The binder covers a surface made of one helix and a neighbouring stretch of loop on a YCII-related domain-containing protein from Dothideomycetes. The binder itself is a helical minibinder of 92 residues. All structures and changes in binding described here come from computation, not measurement.

Target sequence: MAPSSAAAERAPLQEWFVICPDFDGVLEKRLKVRPEHLSRLKQDPDDFWLWGGPMLEEPIQEGKSTPPKMKGSAMLVGARTREEVVERLKNDIYVSEGVWDWDKAQIFPFKSTLRKAL

Starting binder: GPAALVPESELSGEEAEERRARLRRQLQALKEEYERLLRAKMAARGGASPREIRDHIQDFSQYLAWFLEAGLLPLQSEEERRSLVEAYVDAA

A model of the two together, with the target as the first chain:
């Protein structure tokens, strides 16, 4: 059936860097779905979503009236296996609602060396 | 009523300016409510750094700018406005 739960429970938590590009032309849908997306993130284990946010077409510039368009999401997640990352991400409301193009998602094992807030 | 806004090109210059002013007032009210509830939440859990609070406020402000650009403002009801703000406060 699924991978043994004993094997998953015994693996240490590791970091995974994730890129989930959006489909073309989905900005309005992404914005409408985002509150539910955020709400569901709170239901995940406390150590799953380590950081994340939208990828942008251009940098944000203060004083500009038109914000840059979002083009996807990038995230760092904590999970014991790649399969756990895939399972949660492919079942995200952004996938089921057609925001994230799952065929283009990328998942990399990762090890943070530096983390600083701006 | 219908959610779609009349395109700005169909408005007189005065009508377009009045609509933009109304939308800015709604946006400002949402930002103020978010900040108030965010600060209350952070105080209740033992506080947060000024940098963390600023980052959350900037995130919400940027979200509202995208919402406005996409034509999703004004929100139709007080309940819709409250739900939006609360979702972001809860996520912070």
């Amino acid at each position: 059936m699924a991978p043994s739960s004993a094997a998953a429970e015994r693996a240490p938590l590791q970091e995974w860097f994730v890129i989930c590009p959006d489909f073309d032309g989905v900005l309005e849908k992404r914005l409408k779905v985002r509150p539910e997306h955020l709400s569901r993130l709170k239901q995940d284990p406390d150590d799953f979503w380590l950081w994340g946010g939208p990828m942008l077409e251009e940098p944000i510039q203060e004083g500009k009236s038109t914000p840059p368009k979002m083009k996807g999401s990038a995230m760092l997640v904590g999970a014991r296996t790649r399969e756990e990352v895939v399972e949660r991400l492919k079942n995200d409301i952004y996938v089921s609602e057609g925001v994230w193009d799952w065929d283009k998602a990328q998942i990399f094992p990762f090890k943070s060396t530096l983390r600083k807030a701006l | 009523g219908p959610a779609a806004l009349v395109p700005e090109s169909e408005l007189s210059g005065e009508e377009a300016e009045e609509r933009r002013a109304r939308l800015r007032r709604q946006l400002q009210a949402l930002k103020e409510e978010y900040e108030r509830l965010l600060r209350a939440k952070m105080a209740a859990r033992g506080g947060a750094s000024p940098r963390e609070i600023r980052d959350h406020i900037q995130d919400f402000s940027q979200y509202l700018a995208w919402f406005l650009e996409a034509g999703l403002l004004p929100l139709q009801s007080e309940e819709e406005r409250r739900s939006l703000v609360e979702a972001y406060v809860d996520a912070a």

On the target, the helix carries L31, K32, R34, P35, E36, L38, S39 and K42, and the loop runs through I60, K64, S65, T66, P67, P68 and M70. Each candidate makes one or more swaps in the template, meaning the best binder so far. Swapped residues always belong to the binder.

The first candidate is A4->L + A65->R + S83->R, in the opening loop, second helix and third helix respectively. The starting binder cannot be placed reliably, so the old contacts are unknown. Relative to that template, the swaps make a better predicted binder. It now has a defined pose, with R65 hydrogen bonding to the backbone of target K64, while L4 and R83 make no lasting contact. The long arginine may help tether the target loop, though no swap is tested alone. This becomes the template.

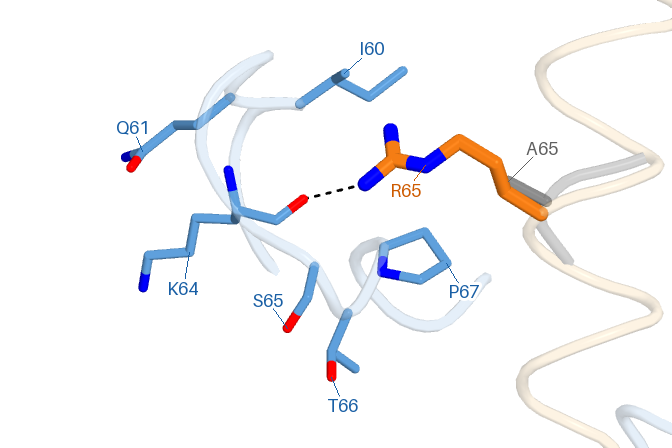
A65->R beside target K64, S65 and T66, with the old side chain gray, the new one orange and target residues blue. These views use one predicted model apiece and draw its polar contacts as dashes; only those that persist from model to model count as bonds in the text.

Next is Y63->F + W66->M + A87->V + A91->S. In the second helix, Y63 lies against target L31, R34 and M70 and hydrogen bonds to R34, while W66 rests on target L31, L56, P67 and M70 and bonds to the P68 backbone. In the third, A87 meets target P35 and A91 meets target L38. Predicted binding worsens sharply, and no dependable pose remains. Losing the tyrosine hydroxyl and the broad tryptophan ring is a plausible cause, but the alanine swaps may contribute.

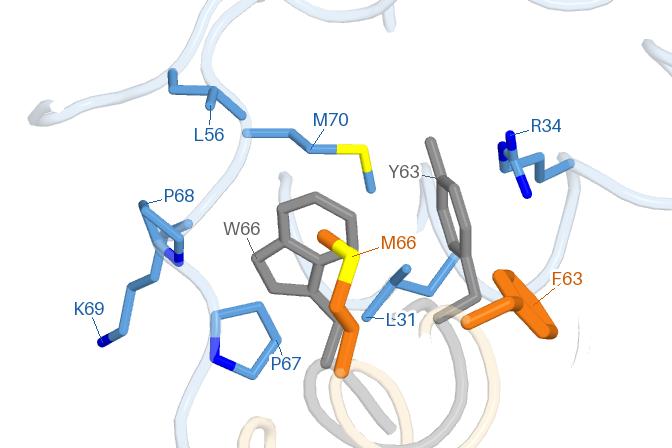
W66->M and Y63->F among target L31, R34, P67, P68 and M70.

D59->Q changes a second-helix aspartate that forms a salt bridge with target R34. The swap appears detrimental to binding in the prediction, and the binder's position becomes uncertain. Glutamine is longer and uncharged, so this template probably relies on a short acid to meet the arginine.

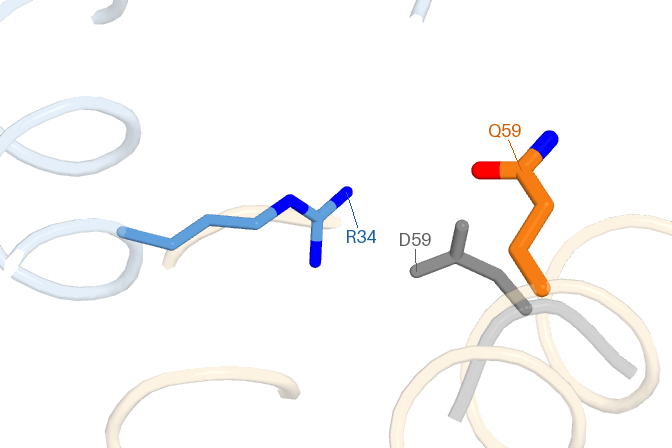
D59->Q beside target R34.

P2->A + V85->A + D90->I combines changes in the opening loop and third helix. P2 and V85 have no regular target partner, and D90 makes a backbone hydrogen bond with target K42. With these swaps, the modelled binder appears to bind less tightly. It has no reliable pose from which to tell which swap is responsible. The template stays as it is.

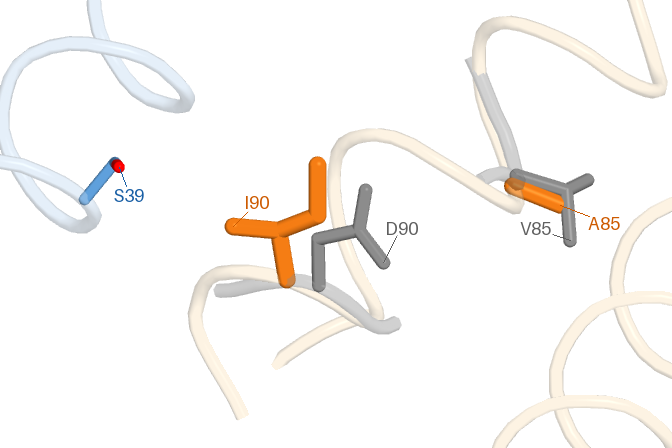
D90->I and V85->A near target S39, with the candidate laid onto the template's pose.

The following candidate takes D90->I alone, again replacing the aspartate bonded to target K42. It is worth a look because it hardly moves predicted binding. I90 settles against target S39 and K42, and the pose shifts. Binder Y63 gains target P35 and a bond to the L31 backbone but loses M70. Binder W66 trades target L56 for I60, which binder Q62 leaves. Gains and losses seem to cancel, and the swap is not adopted here.

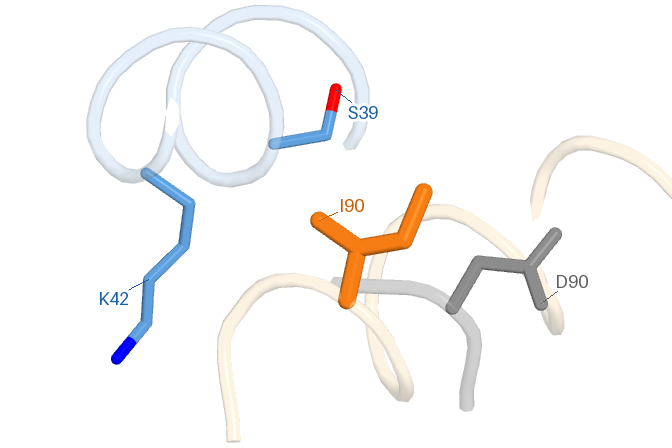
D90->I beside target S39 and K42.

Another single change is made to the binder, P2->A, at a proline with no persistent target contact. The computed outcome is a decline in binding, and the pose is no longer well defined. Contacts do not explain this, and the template keeps its proline.

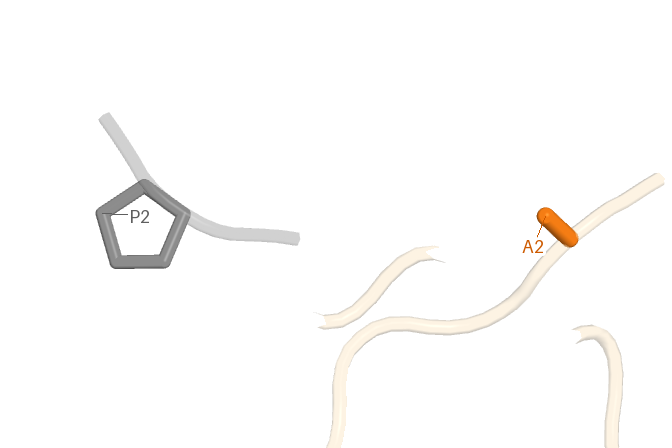
P2->A laid onto the template's pose, with no target residue close enough to draw.

In Y63->V + A70->Y + A92->L, Y63 is the tyrosine lying across target L31, R34 and M70. Binder A70, in the same helix, grazes target L31, and the terminal A92 grazes target K42. Relative to the template, this is a poorer predicted binder, with no clear placement. Valine has neither tyrosine's reach nor its hydroxyl, and enlarging the alanines may crowd the interface, but these effects cannot be separated.

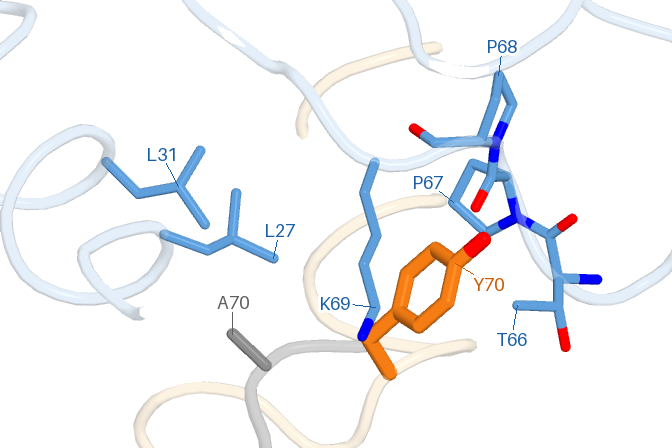
A70->Y near target L31, P67 and P68, with the candidate laid onto the template's pose.

Q62->Y + Y63->W + E69->N falls entirely in the second helix. Q62 leans on target I60, Y63 is hydrogen bonded to target R34, and E69 lies along target T66 and P67. Binding is predicted to worsen, and the model cannot settle on a pose. Larger rings side by side may fit poorly, and tryptophan lacks the hydroxyl that probably engages the arginine.

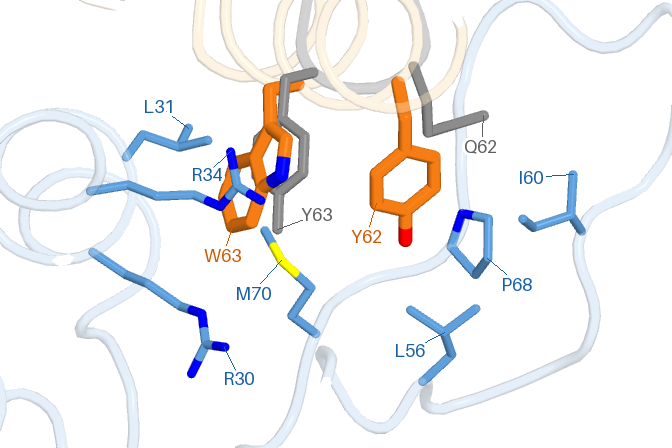
Y63->W and Q62->Y near target L31, R34, I60 and M70.

D59->E + W66->F alters the aspartate paired with target R34 and the tryptophan wedged among target L31, L56, P67 and M70. The pair appears detrimental to modelled binding and leaves the pose unresolved. Glutamate keeps the charge but holds it farther out, while phenylalanine is smaller than tryptophan and lacks the ring NH that can bond to the target P68 backbone. Either could account for the result.

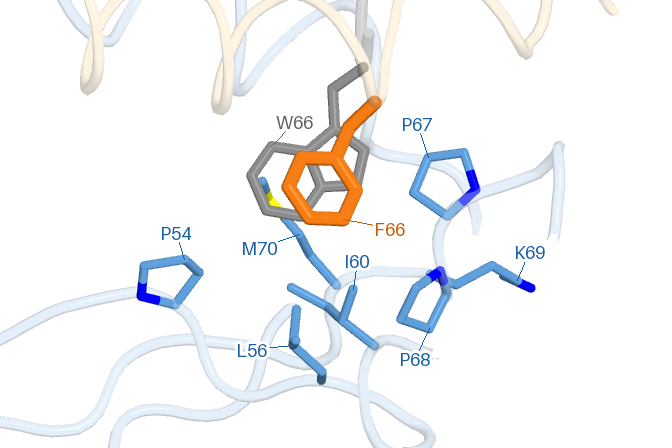
W66->F among target L56, I60, P67, P68 and M70.

P2->A + R51->H + E69->A + D90->I revisits two earlier swaps in new company. P2 has no target partner, R51 in the second helix bonds to the backbone of target L118, E69 rests on target T66 and P67, and D90 bonds to target K42. With this set, the binder is predicted to bind more tightly.

A2 and H51 make no lasting contact, A69 keeps target T66, and I90 lies on target S39 and K42. As the pose shifts, binder W66 gains target I60 and P68, and binder K41 moves away from the like charge of target K42. Binder Q62 loosens from target I60, and binder Y63 leaves target M70. A better seated tryptophan and less repulsion may explain the gain. Neither P2->A nor D90->I helps alone in the earlier template, so the credit stays with the combination, which becomes the template.

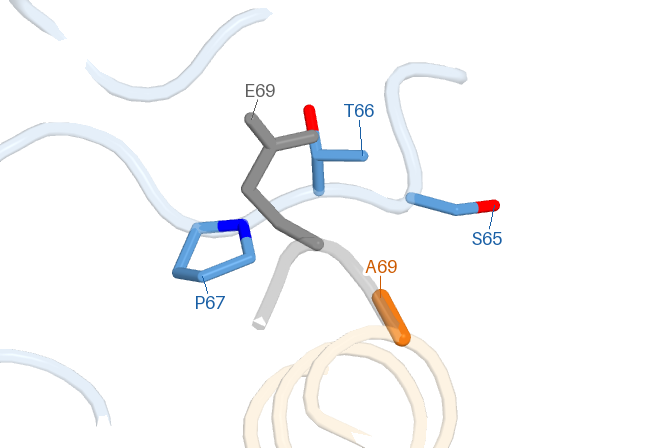
E69->A beside target S65, T66 and P67.

Next comes Q62->E + Y63->W + L72->E. Q62 now only brushes target I60 and K64, Y63 sits on target L31 and R34 with its bond to R34, and L72, in the loop after the second helix, covers target L31 and K32. This set is instructive because it impairs predicted binding. E62 still brushes target I60, and W63 spreads over target L31, R34, P54 and M70 but loses the hydrogen bond. E72 drops out of contact. Binder F67 gains target K32, while binder A69 loses target T66. The wider ring apparently cannot make up for the lost bond and nonpolar cover.

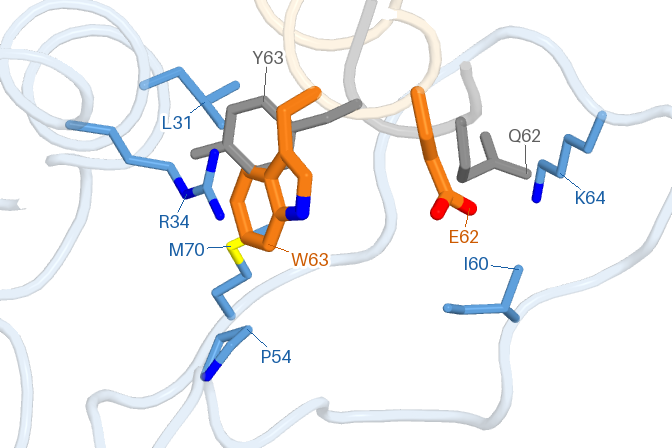
Y63->W and Q62->E near target L31, R34, P54, I60 and M70.

The first helix is then changed by R24->E + L27->I, at positions that do not regularly touch the target. The predicted outcome is an improvement in binding. The new residues also stay off the interface, although binder W66 gains contact with target T66. An indirect effect through the binder's fold or charge is possible, but the contacts offer little explanation. Both swaps are carried forward.

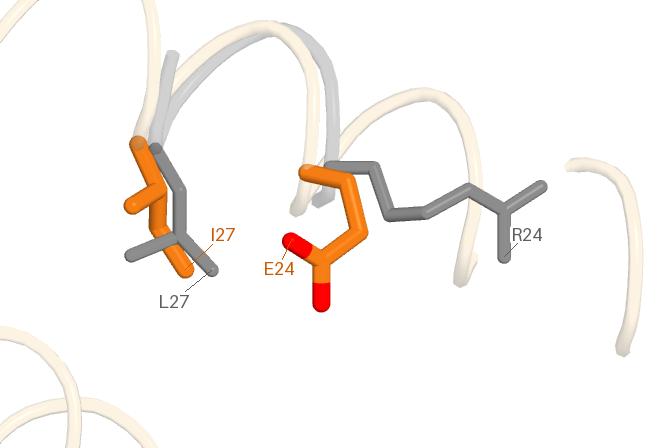
R24->E and L27->I, with no target residue close enough to draw.

A69->Y replaces the alanine resting on target T66. Relative to the template, it makes a far poorer predicted binder. Y69 lies against target S65 instead. This spot has accommodated a flexible glutamate and a small alanine, so a bulky, rigid ring probably sits badly against the target loop.

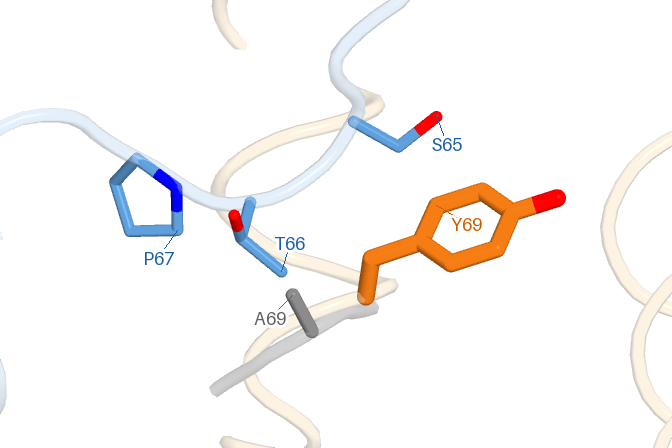
A69->Y beside target S65, T66 and P67.

R65->F + L72->M + R83->I + A91->L spans both sides of the interface. R65 and R83 lightly touch target S65 and S39 respectively, L72 covers target L31 and K32, and A91 meets target L38. Predicted binding worsens greatly, and the binder can no longer be placed with confidence. Greasy side chains may be ill suited to the polar surroundings of the arginines, and leucine may crowd target L38, but no single cause is isolated.

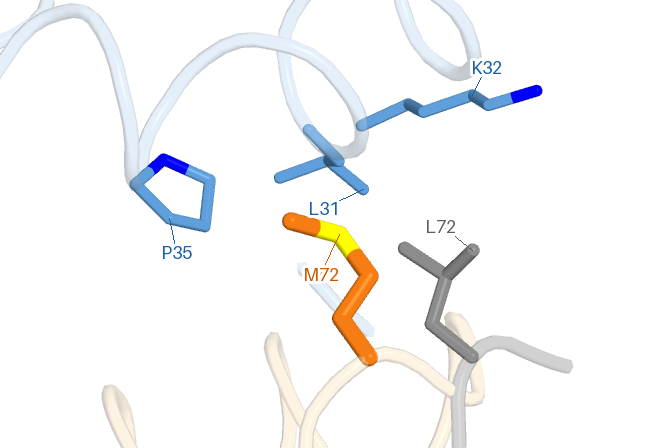
L72->M near target L31, K32 and P35.

E32->R reverses the charge of a first-helix residue with no consistent target contact. It appears inconsequential for computed binding. R32 also stays clear of the target, which likely explains the indifference, and the template keeps its glutamate.

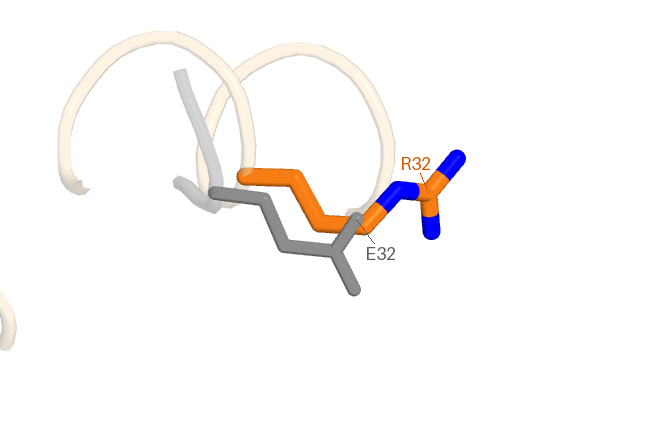
E32->R, with no target residue close enough to draw.

F67->Y adds a hydroxyl to a second-helix ring that rests on target P35. With it, the binder appears in the model to bind more tightly. Y67 keeps target P35, lies against target L31 and hydrogen bonds to that residue's backbone. The hydroxyl probably supplies a polar anchor while the ring preserves its nonpolar fit. This becomes the template.

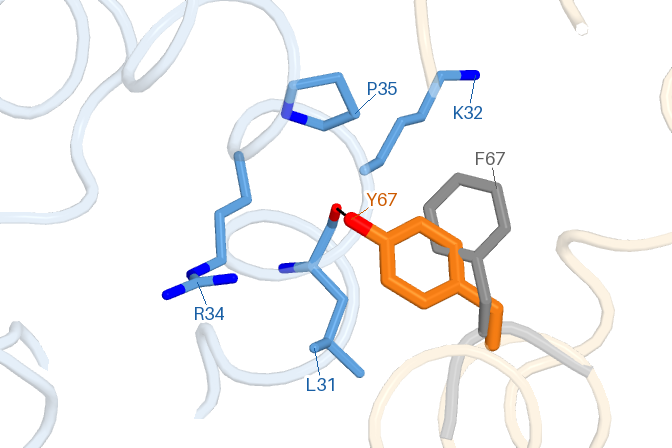
F67->Y among target L31, K32, R34 and P35.

Y67->R + A69->D + I90->M replaces the tyrosine on target L31 and P35, the alanine on target T66 and the isoleucine on target S39 and K42. The set merits attention because it severely impairs predicted binding. R67 only skims target L31 and K32, M90 only skims target S39 and K42, and D69 moves onto target P67. In the shifted pose, binder D59 pairs with target R34. Binder Y63 gains target P35 and a bond to the L31 backbone but loses its bond to R34, and binder W66 loses target I60 and P68. Disturbing the aromatic cluster likely outweighs the new polar contacts, and the set is dropped.

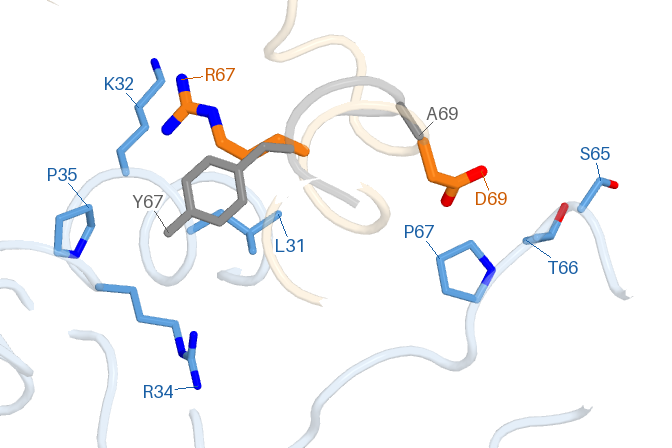
Y67->R and A69->D near target L31, K32, P35, T66 and P67.

The best design overall is the template produced by F67->Y. It carries P2->A + A4->L + R24->E + L27->I + R51->H + A65->R + F67->Y + E69->A + S83->R + D90->I, has a confidently modelled interface, and is predicted to bind far better than the start.

Final binder: GAALLVPESELSGEEAEERRARLERQIQALKEEYERLLRAKMAARGGASPHEIRDHIQDFSQYLRWYLAAGLLPLQSEEERRRLVEAYVIAA

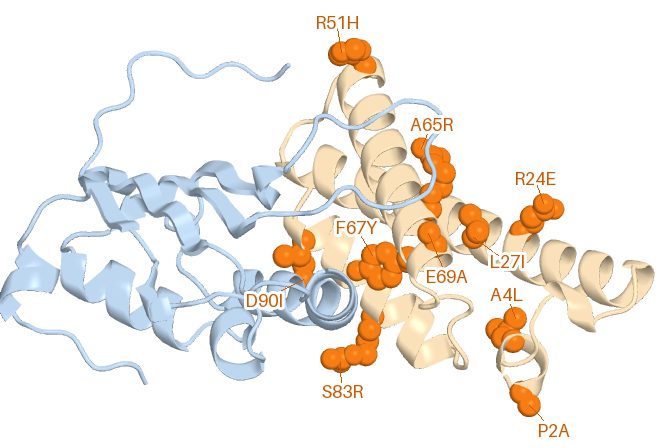
The final complex, with the target pale blue, the binder pale orange and side chains that differ from the start as orange spheres.

Against this target, the predictions favor an aromatic cluster on the binder's second helix. Y63 lies on target L31 and R34 and hydrogen bonds to R34, W66 spreads across target I60, T66, P67, P68 and M70, and Y67 covers target L31 and P35 while bonding to the L31 backbone. Of these, only the hydroxyl at 67 is tested by itself. Beside them, the models favor a small A69 against target T66 and a nonpolar L72 over target L31 and K32.

The binder's third helix completes the modelled interface. R83 forms a salt bridge with target E36, L84 and A87 meet target P35, Y88 bonds to target R34 and lies on L38, A91 also meets target L38, and I90 rests on target S39 and K42. Binder D59 matters in an early template, though its salt bridge is not among the final contacts.

The predictions argue most directly against a bulky ring at binder position 69. With less certainty, since these swaps come in groups, they also disfavor replacing Y63, W66, Y67 or L72, changing A87 or A91, and exchanging the arginines at 65 and 83 for nonpolar side chains.